Researcher: The target is an 8-oxo-dGTP diphosphatase from Spirochaetaceae: MPKSVAGIIKKDQKFLLGKRKPGGSIGGKWEFPGGKVESKESLEDALKREFLEELDVEIEVNKFIVMKDFSTNGHKFKLYAFYIDLKSDNIKYNEHDKFDYFTIDEIKKLGDNFADSDKLLLEHL

The starting binder is a 113-residue nanobody: QVQLQESGGGLVQPGGSLRLSCAASGTSIRTDTVGWYRQAPGKERELVASINPYGQTVYAESVEGRFTISRDNVKNTLYLQMNSLKPEDTAMYYCRDYDARSWGQGTQVTVSS

The predicted pose of the binder on its target:
């Protein structure tokens, strides 16, 4: 079963989202940054690698929140969410056009502009 | 006052087993995310296993299949069953309750011939 990780950064009741660059199946959607777990890689290491690759930033992984099963078009994966902290405010935009902090209500108003699998995480935040 | 007390560490031969316990007081772990960390000399503390309020678990890749995290909500105690121990598992093991923002003092596990 493929596994994916999502890094949840919370400040003052708001959550960090990144808007994916145009193109591909999820282009232009907002998401909690993260990605697919690679072979022989722990969930924490996957989070650290993805944030280095996508934001060029080191992180501290704090708390396992929840795992949710997600399925679309016959493709299934397990999504693992963790609270994390960025170790620096100096981030790069390697895979995203924007980063911003949203309240839960603002995230819900994104509708189809928010990644489908990440919607499953909102009730646990 | 939240307190976490680890026990069950010790000296064991490779291939052996140990069961660590973490008795919690001043908080109930039933609704908390709790876990085990370890730190070997000269290395950073790393997550070994964690369990959330829903009973879902995560494990470090190096221990998956060998270690099992569990808890007893009646005894308010977190466990780590460690099987097929290797010298690389030698470390100080710490209990953590994330929601109580608390750490235990640690229990030493030494795997040596």
């Amino acid at each position: 079963m493929p596994k994916s990780v999502a890094g949840i950064i919370k400040k003052d009741q708001k959550f960090l989202l990144g808007k994916r660059k145009p193109g591909g199946s999820i282009g232009g959607k907002w998401e909690f940054p993260g990605g697919k777990v690679e072979s022989k890689e722990s969930l924490e290491d996957a989070l650290k690698r993805e944030f280095l690759e996508e934001l060029d930033v080191e992180i501290e992984v704090n708390k396992f929140i929840v795992m949710k099963d997600f399925s679309t078009n016959g493709h299934k994966f397990k999504l693992y969410a963790f609270y994390i902290d960025l170790k620096s405010d100096n981030i790069k935009y390697n895979e995203h056009d924007k980063f911003d902090y949203f309240t839960i209500d603002e995230i819900k108003k994104l509708g189809d502009n928010f990644a489908d699998s990440d919607k499953l995480l909102l009730e646990h935040l | 006052q939240v307190q976490l007390q680890e026990s069950g560490g010790g000296l064991v031969q490779p291939g052996g087993s140990l069961r660590l316990s973490c008795a919690a007081s001043g908080t109930s772990i039933r609704t908390d995310t709790v876990g085990w960390y370890r730190q070997a000399p000269g290395k950073e503390r790393e997550l070994v296993a964690s369990i959330n309020p829903y009973g879902q678990t995560v494990y470090a890749e190096s221990v998956e299949g060998r270690f099992t995290i569990s808890r007893d909500n009646v005894k308010n105690t977190l466990y780590l069953q460690m099987n097929s121990l290797k010298p690389e598992d030698t470390a100080m093991y710490y209990c953590r309750d994330y929601d109580a923002r608390s750490w235990g003092q640690g229990t030493q596990v030494t795997v040596s011939s």

Where do they meet?

Modeller: All structures and effects here come from computation, not experiment. Numbering runs sequentially along each chain, without an antibody scheme. The site centres on the target's strand from N62 to M67, with strand residues Y80 and F82 and helix residues L43 and H124 nearby.

In the binder's CDR2, N52 and Q56 rest against target F64 and hydrogen-bond to the backbone of I65 and M67, respectively. Binder Y54 lies against target V66 and H124, hydrogen-bonding to the histidine, while binder V58 meets target L43, F64, Y80 and F82. Target K63 touches T33 of CDR1 and Y98 of CDR3, and forms a salt bridge with binder D99.

Researcher: Each trial is compared with the parent sequence, the best design so far. What is the expected effect of the binder edit Q56->W, in CDR2?

Modeller: It is expected to diminish binding greatly. Glutamine lies against target F64 and M67 and bonds to the M67 backbone, whereas the tryptophan variant cannot be placed reliably. A bulky ring is probably a poor substitute for a slender amide beside this strand.

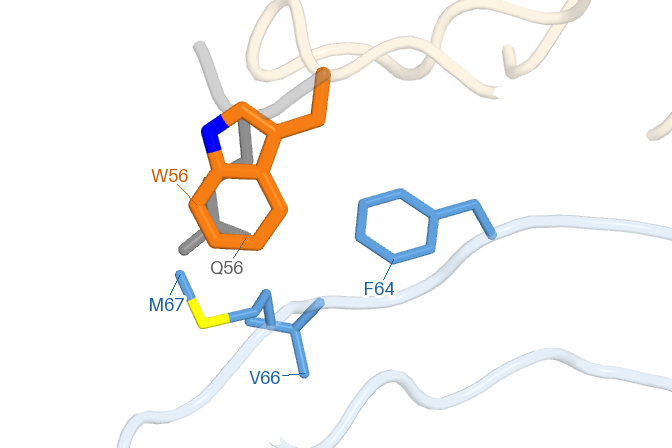
Q56->W near target F64, V66 and M67, with the old side chain gray, the new one orange and target residues blue. Here and below, any dashes link polar atoms that lie close in one sampled model; some don't hold up in repeat predictions, and the text doesn't count them.

Researcher: Should S50->R, in CDR2, be considered a gain-of-binding edit?

Modeller: No, a large loss is predicted. Serine only grazes target F64, and with arginine no dependable complex emerges. A long, charged side chain may be hard to accommodate beside that aromatic ring.

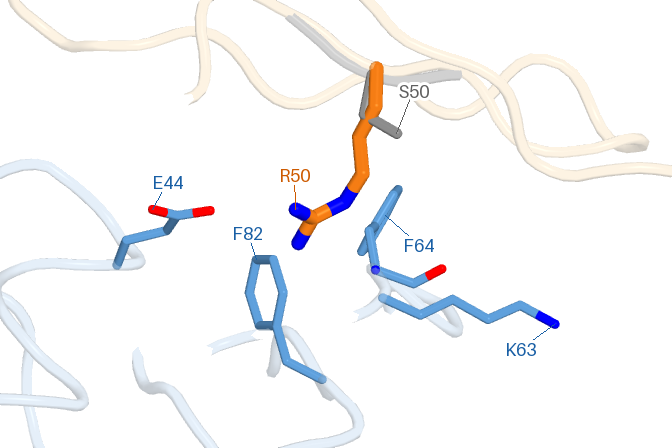
S50->R laid onto the parent's pose, near target E44, K63, F64 and F82.

Researcher: Verdict on N52->L + Y98->E, in CDR2 and CDR3?

Modeller: Strongly detrimental, by prediction. Binder N52 bonds to the target's I65 backbone and Y98 leans on target N62 and K63, but the variant has no convincing placement. Leucine's side chain cannot hydrogen-bond, which may matter, although the edits cannot be judged separately.

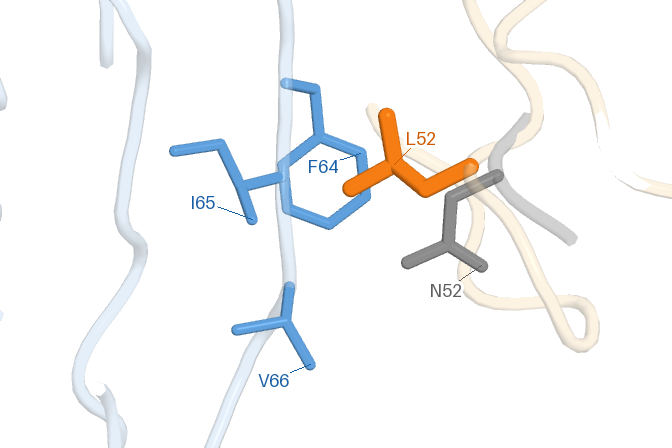
N52->L laid onto the parent's pose, near target F64, I65 and V66.

Researcher: Gain, loss or no change from Q56->M?

Modeller: A large predicted loss, with the binding geometry left uncertain. Methionine is flexible and close to glutamine in size, so bulk alone seems an unlikely explanation. I infer that the amide's bond to the target's M67 backbone matters.

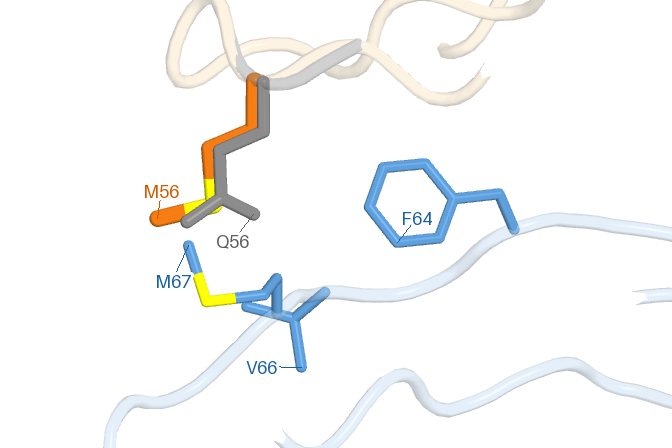
Q56->M near target F64, V66 and M67.

Researcher: What should we expect from V34->T + Y98->Q, in CDR1 and CDR3?

Modeller: Binding is expected to improve, and both edits enter the parent sequence. Position 34 has no stable target contact before or after. Binder Q98 gives up tyrosine's contact with target N62, stays against K63 and adds a hydrogen bond to the F64 backbone. Binder T33 now touches F64 and bonds to its backbone too, and D99 settles against target K63, while framework E61 leaves target S42. Better hydrogen bonding along the strand plausibly explains the gain, though this trial isolates neither edit.

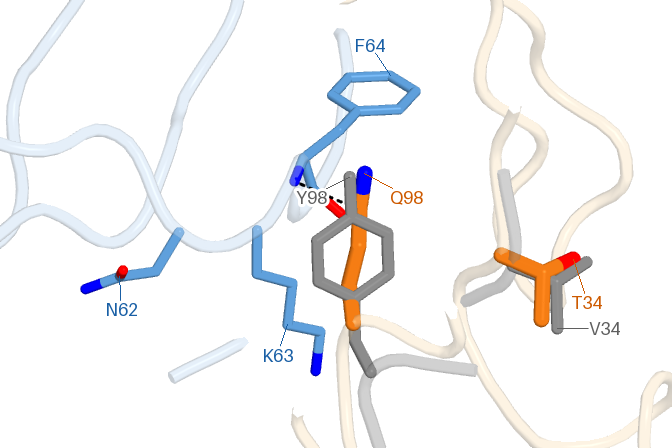
V34->T + Y98->Q with target N62, K63 and F64.

Researcher: Is V58->I, in CDR2, a gain-of-binding edit?

Modeller: Yes, it is predicted to gain binding, and it is carried forward. In the current parent sequence, valine touches target L43, F64 and Y80. Isoleucine keeps these and also reaches F82, as valine does in the starting design. Its extra carbon probably fills this hydrophobic patch more fully.

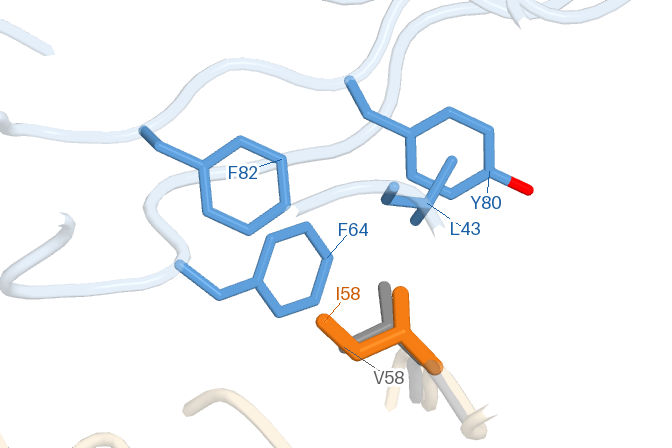
V58->I near target L43, F64, Y80 and F82.

Researcher: Verdict on T33->D + I58->L, in CDR1 and CDR2?

Modeller: Very detrimental in the model, with no trustworthy arrangement of the complex. Aspartate would put a charge where threonine meets target F64 and its backbone, and leucine would shift the branch point facing the hydrophobic patch. Either could be responsible.

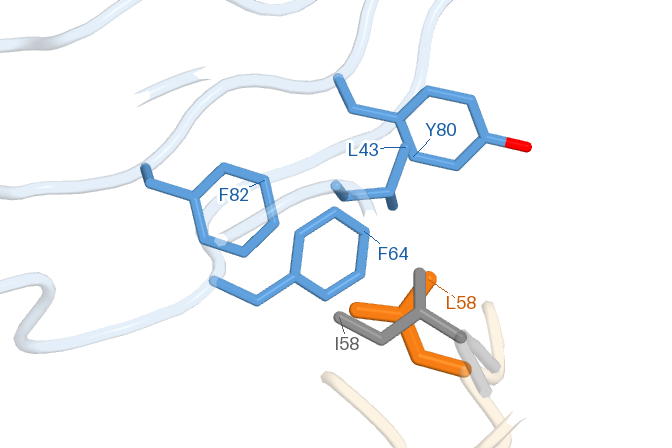
I58->L near target L43, F64, Y80 and F82.

Researcher: Gain, loss or no change from S50->L?

Modeller: A predicted gain, so L50 joins the parent sequence. Like serine, leucine only brushes target F64, so the contacts do not explain the improvement. A nonpolar residue may suit these surroundings, which would also fit arginine's poor showing.

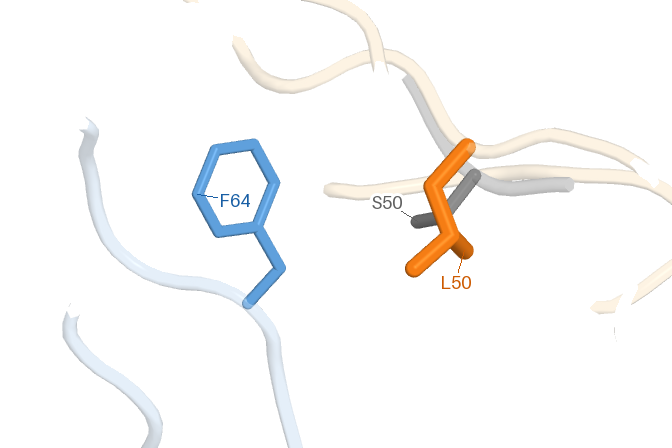
S50->L beside target F64.

Researcher: What is the expected effect of R101->K, in CDR3?

Modeller: Essentially none is expected, and R101 stays. Arginine makes only glancing contact with target N62 and D85, and lysine makes no lasting contact. The edit preserves the charge at a position that seems peripheral.

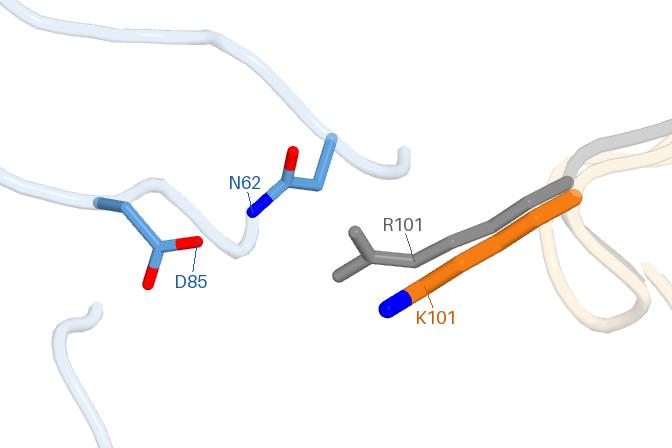
R101->K with target N62 and D85.

Researcher: On the present parent sequence, should Q56->W count as a gain-of-binding edit?

Modeller: No, predicted binding falls sharply. Tryptophan lies against target V66 and H124, abandoning glutamine's contacts with F64 and M67, including the backbone bond. Binder Y54 loses its V66 contact and its hydrogen bond to H124, suggesting that the rings compete for space. Binder T33 also stops packing against target F64, and new contacts between binder Y37 and target E44 apparently cannot compensate.

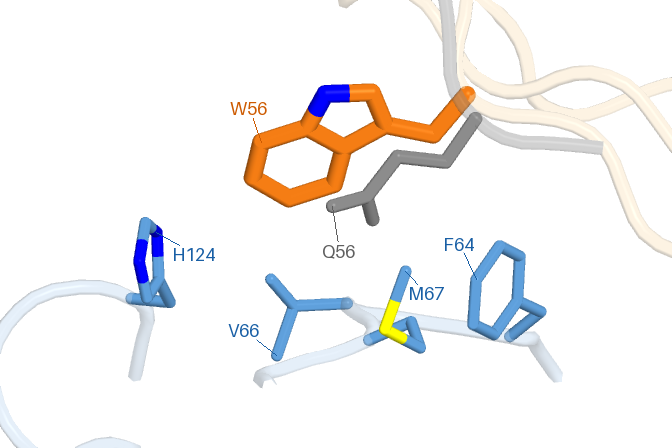
Q56->W near target F64, V66, M67 and H124.

Researcher: Verdict on T33->R + N52->Y, in CDR1 and CDR2?

Modeller: Predicted to be highly detrimental. The small parent residues bond to the target backbone at F64 and I65, and the variant finds no clear binding position. Larger side chains may hold the loops away from the strand, but their separate effects are unknown.

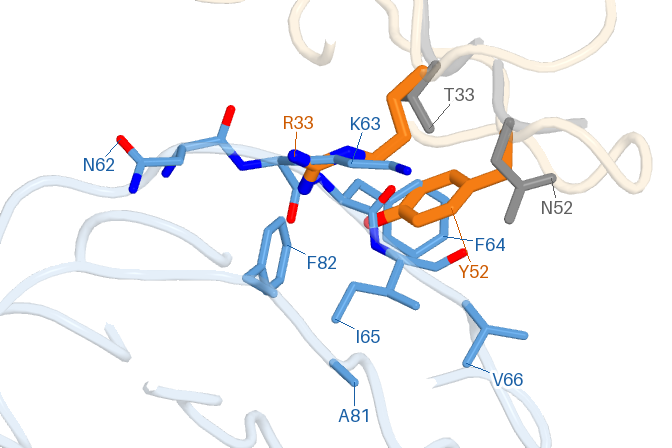
T33->R + N52->Y laid onto the parent's pose, near target K63, F64, I65 and V66.

Researcher: Gain, loss or no change from Y54->T + D99->L, in CDR2 and CDR3?

Modeller: A large computed loss. Neither new residue keeps a steady hold on the target. Threonine is probably too short to reach target V66 and H124 as tyrosine does, and leucine cannot reproduce aspartate's salt bridge with target K63. Both edits may contribute.

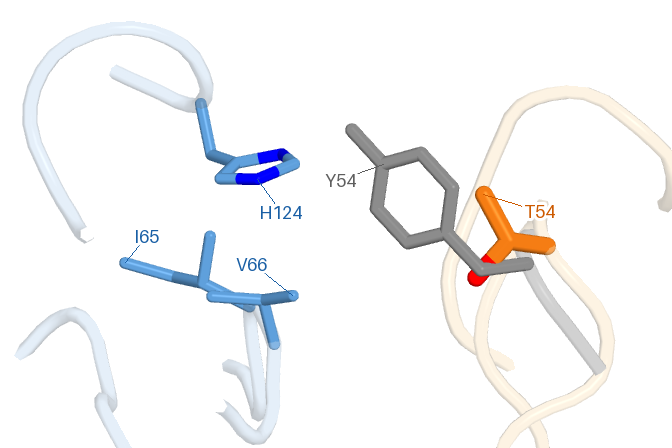
Y54->T with target I65, V66 and H124.

Researcher: What effect is expected from Q98->Y, restoring the starting residue?

Modeller: It is expected to weaken binding greatly. Tyrosine regains target N62 and keeps K63, but the bond from position 98 to the F64 backbone disappears. So does the packing of binder T33 against F64 and D99 against K63, although binder D32 gains a salt bridge with K63. Because T34 remains, this trial shows that glutamine itself matters in this parent sequence, probably through its backbone bond and its neighbours' fit.

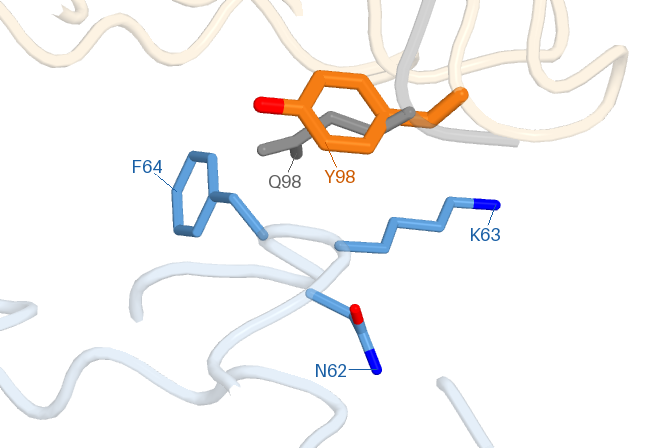
Q98->Y near target N62, K63 and F64.

Researcher: Is Y54->S + I58->G, both in CDR2, a gain-of-binding variant?

Modeller: No, it loses heavily in the prediction. Serine drops the contacts with target V66 and H124, and glycine only skims L43 and Y80 in the patch that isoleucine covers. Binder Q56 also leaves target F64. Binder Y37 and L47 pick up target E44, but that seems a poor exchange for so much nonpolar contact.

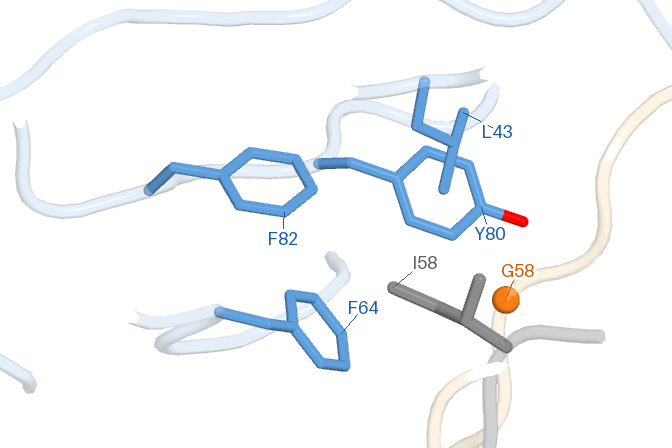
I58->G with target L43, F64, Y80 and F82.

Researcher: Verdict on T33->W + Y54->E, in CDR1 and CDR2?

Modeller: Severely detrimental as modelled, and the variant's placement is unresolved. Tryptophan adds bulk where threonine sits against target K63 and F64, while glutamate replaces the ring lying on target V66 and H124 with a charge. This pair alone cannot tell us which matters more.

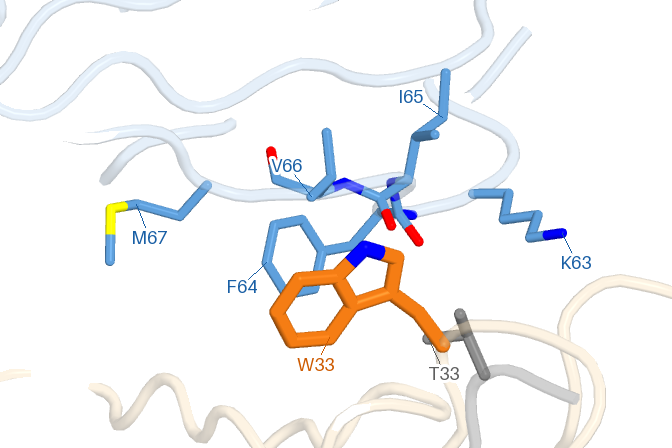
T33->W laid onto the parent's pose, along target K63 to M67.

Researcher: Gain, loss or no change from Q56->R + D99->W, in CDR2 and CDR3?

Modeller: A large loss is predicted, with no reliable complex to inspect. The edits remove both the glutamine bonded to the target's M67 backbone and the negative charge paired with target K63. The larger replacements presumably cannot supply equivalent interactions.

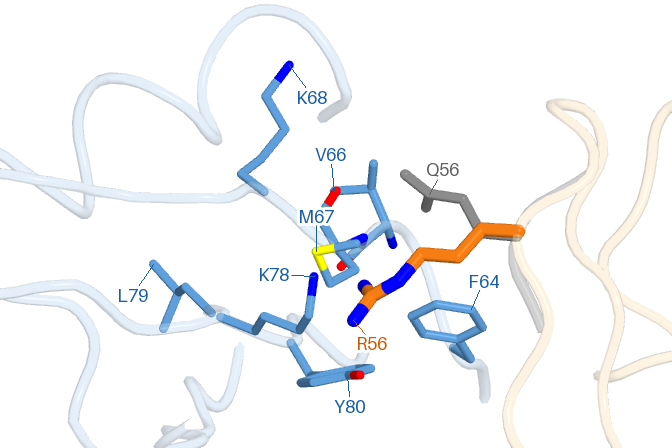
Q56->R laid onto the parent's pose, near target F64, M67, K68, K78 and Y80.

Researcher: What is the expected effect of T33->W alone?

Modeller: Much weaker binding is expected. Threonine fits against target K63 and F64 and bonds to the F64 backbone, whereas tryptophan leaves the nanobody without a credible placement. This edit is therefore damaging without any change at position 54, probably because there is little room beside the strand.

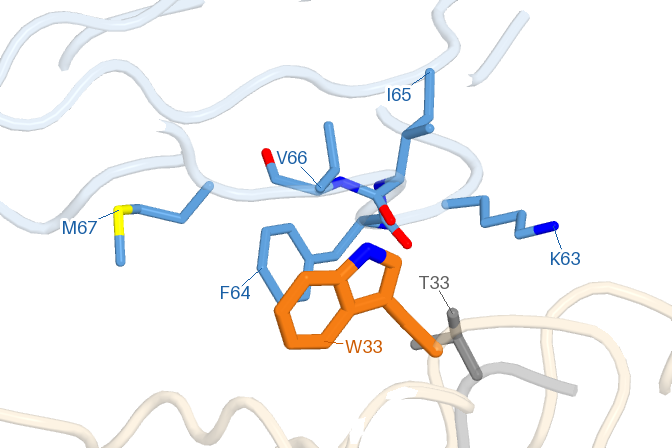
T33->W laid onto the parent's pose, near target K63, F64, I65, V66 and M67.

Researcher: Should Y54->R be considered a gain-of-binding edit?

Modeller: No, it is predicted to lose binding. Arginine still touches target H124, but lacks tyrosine's hydrogen bond to it and the contact with V66. It also brings a positive charge close to target K68, so repulsion may add to the cost.

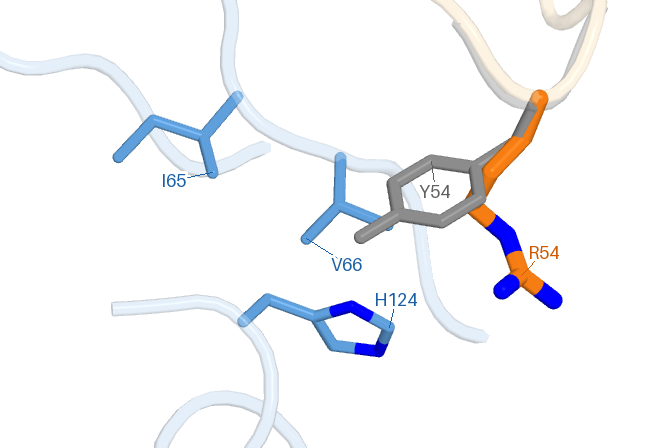
Y54->R near target I65, V66 and H124.

Researcher: Which design is best overall?

Modeller: The one carrying V34->T + S50->L + V58->I + Y98->Q: QVQLQESGGGLVQPGGSLRLSCAASGTSIRTDTTGWYRQAPGKERELVALINPYGQTIYAESVEGRFTISRDNVKNTLYLQMNSLKPEDTAMYYCRDQDARSWGQGTQVTVSS

It is predicted to bind far better than the starting design, and its interface is modelled with confidence.

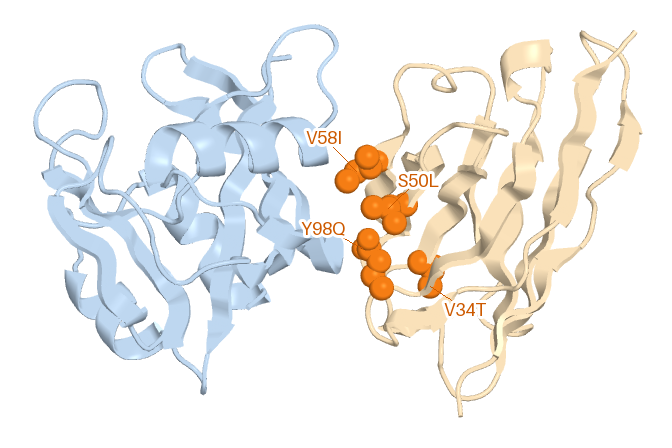
The whole final complex, with the target pale blue, the binder pale orange and side chains that differ from the start as orange spheres.

Researcher: What does this target want from a binder?

Modeller: The predictions favor neutral, polar residues that hydrogen-bond to the backbone of its strand: binder T33 and Q98 to target F64, N52 to target I65, and Q56 to target M67. Single edits support threonine at 33 and glutamine at 56 and 98, while the case for N52 rests on paired edits.

Around that strand, they favor isoleucine at binder position 58 against target L43, F64, Y80 and F82, and tyrosine at 54 against target V66 and H124. Leucine is preferred at 50, though its contacts do not show why. An acidic residue at 99 appears to suit target K63, again judging only from paired edits, and binder position 101 accepts arginine or lysine.

They argue against bulk at binder position 33, arginine at 50 or 54, and trading the glutamines for aromatic or nonpolar residues that give up the backbone bonds. Shrinking 54 and 58 together is also disfavored, even when new contacts appear elsewhere.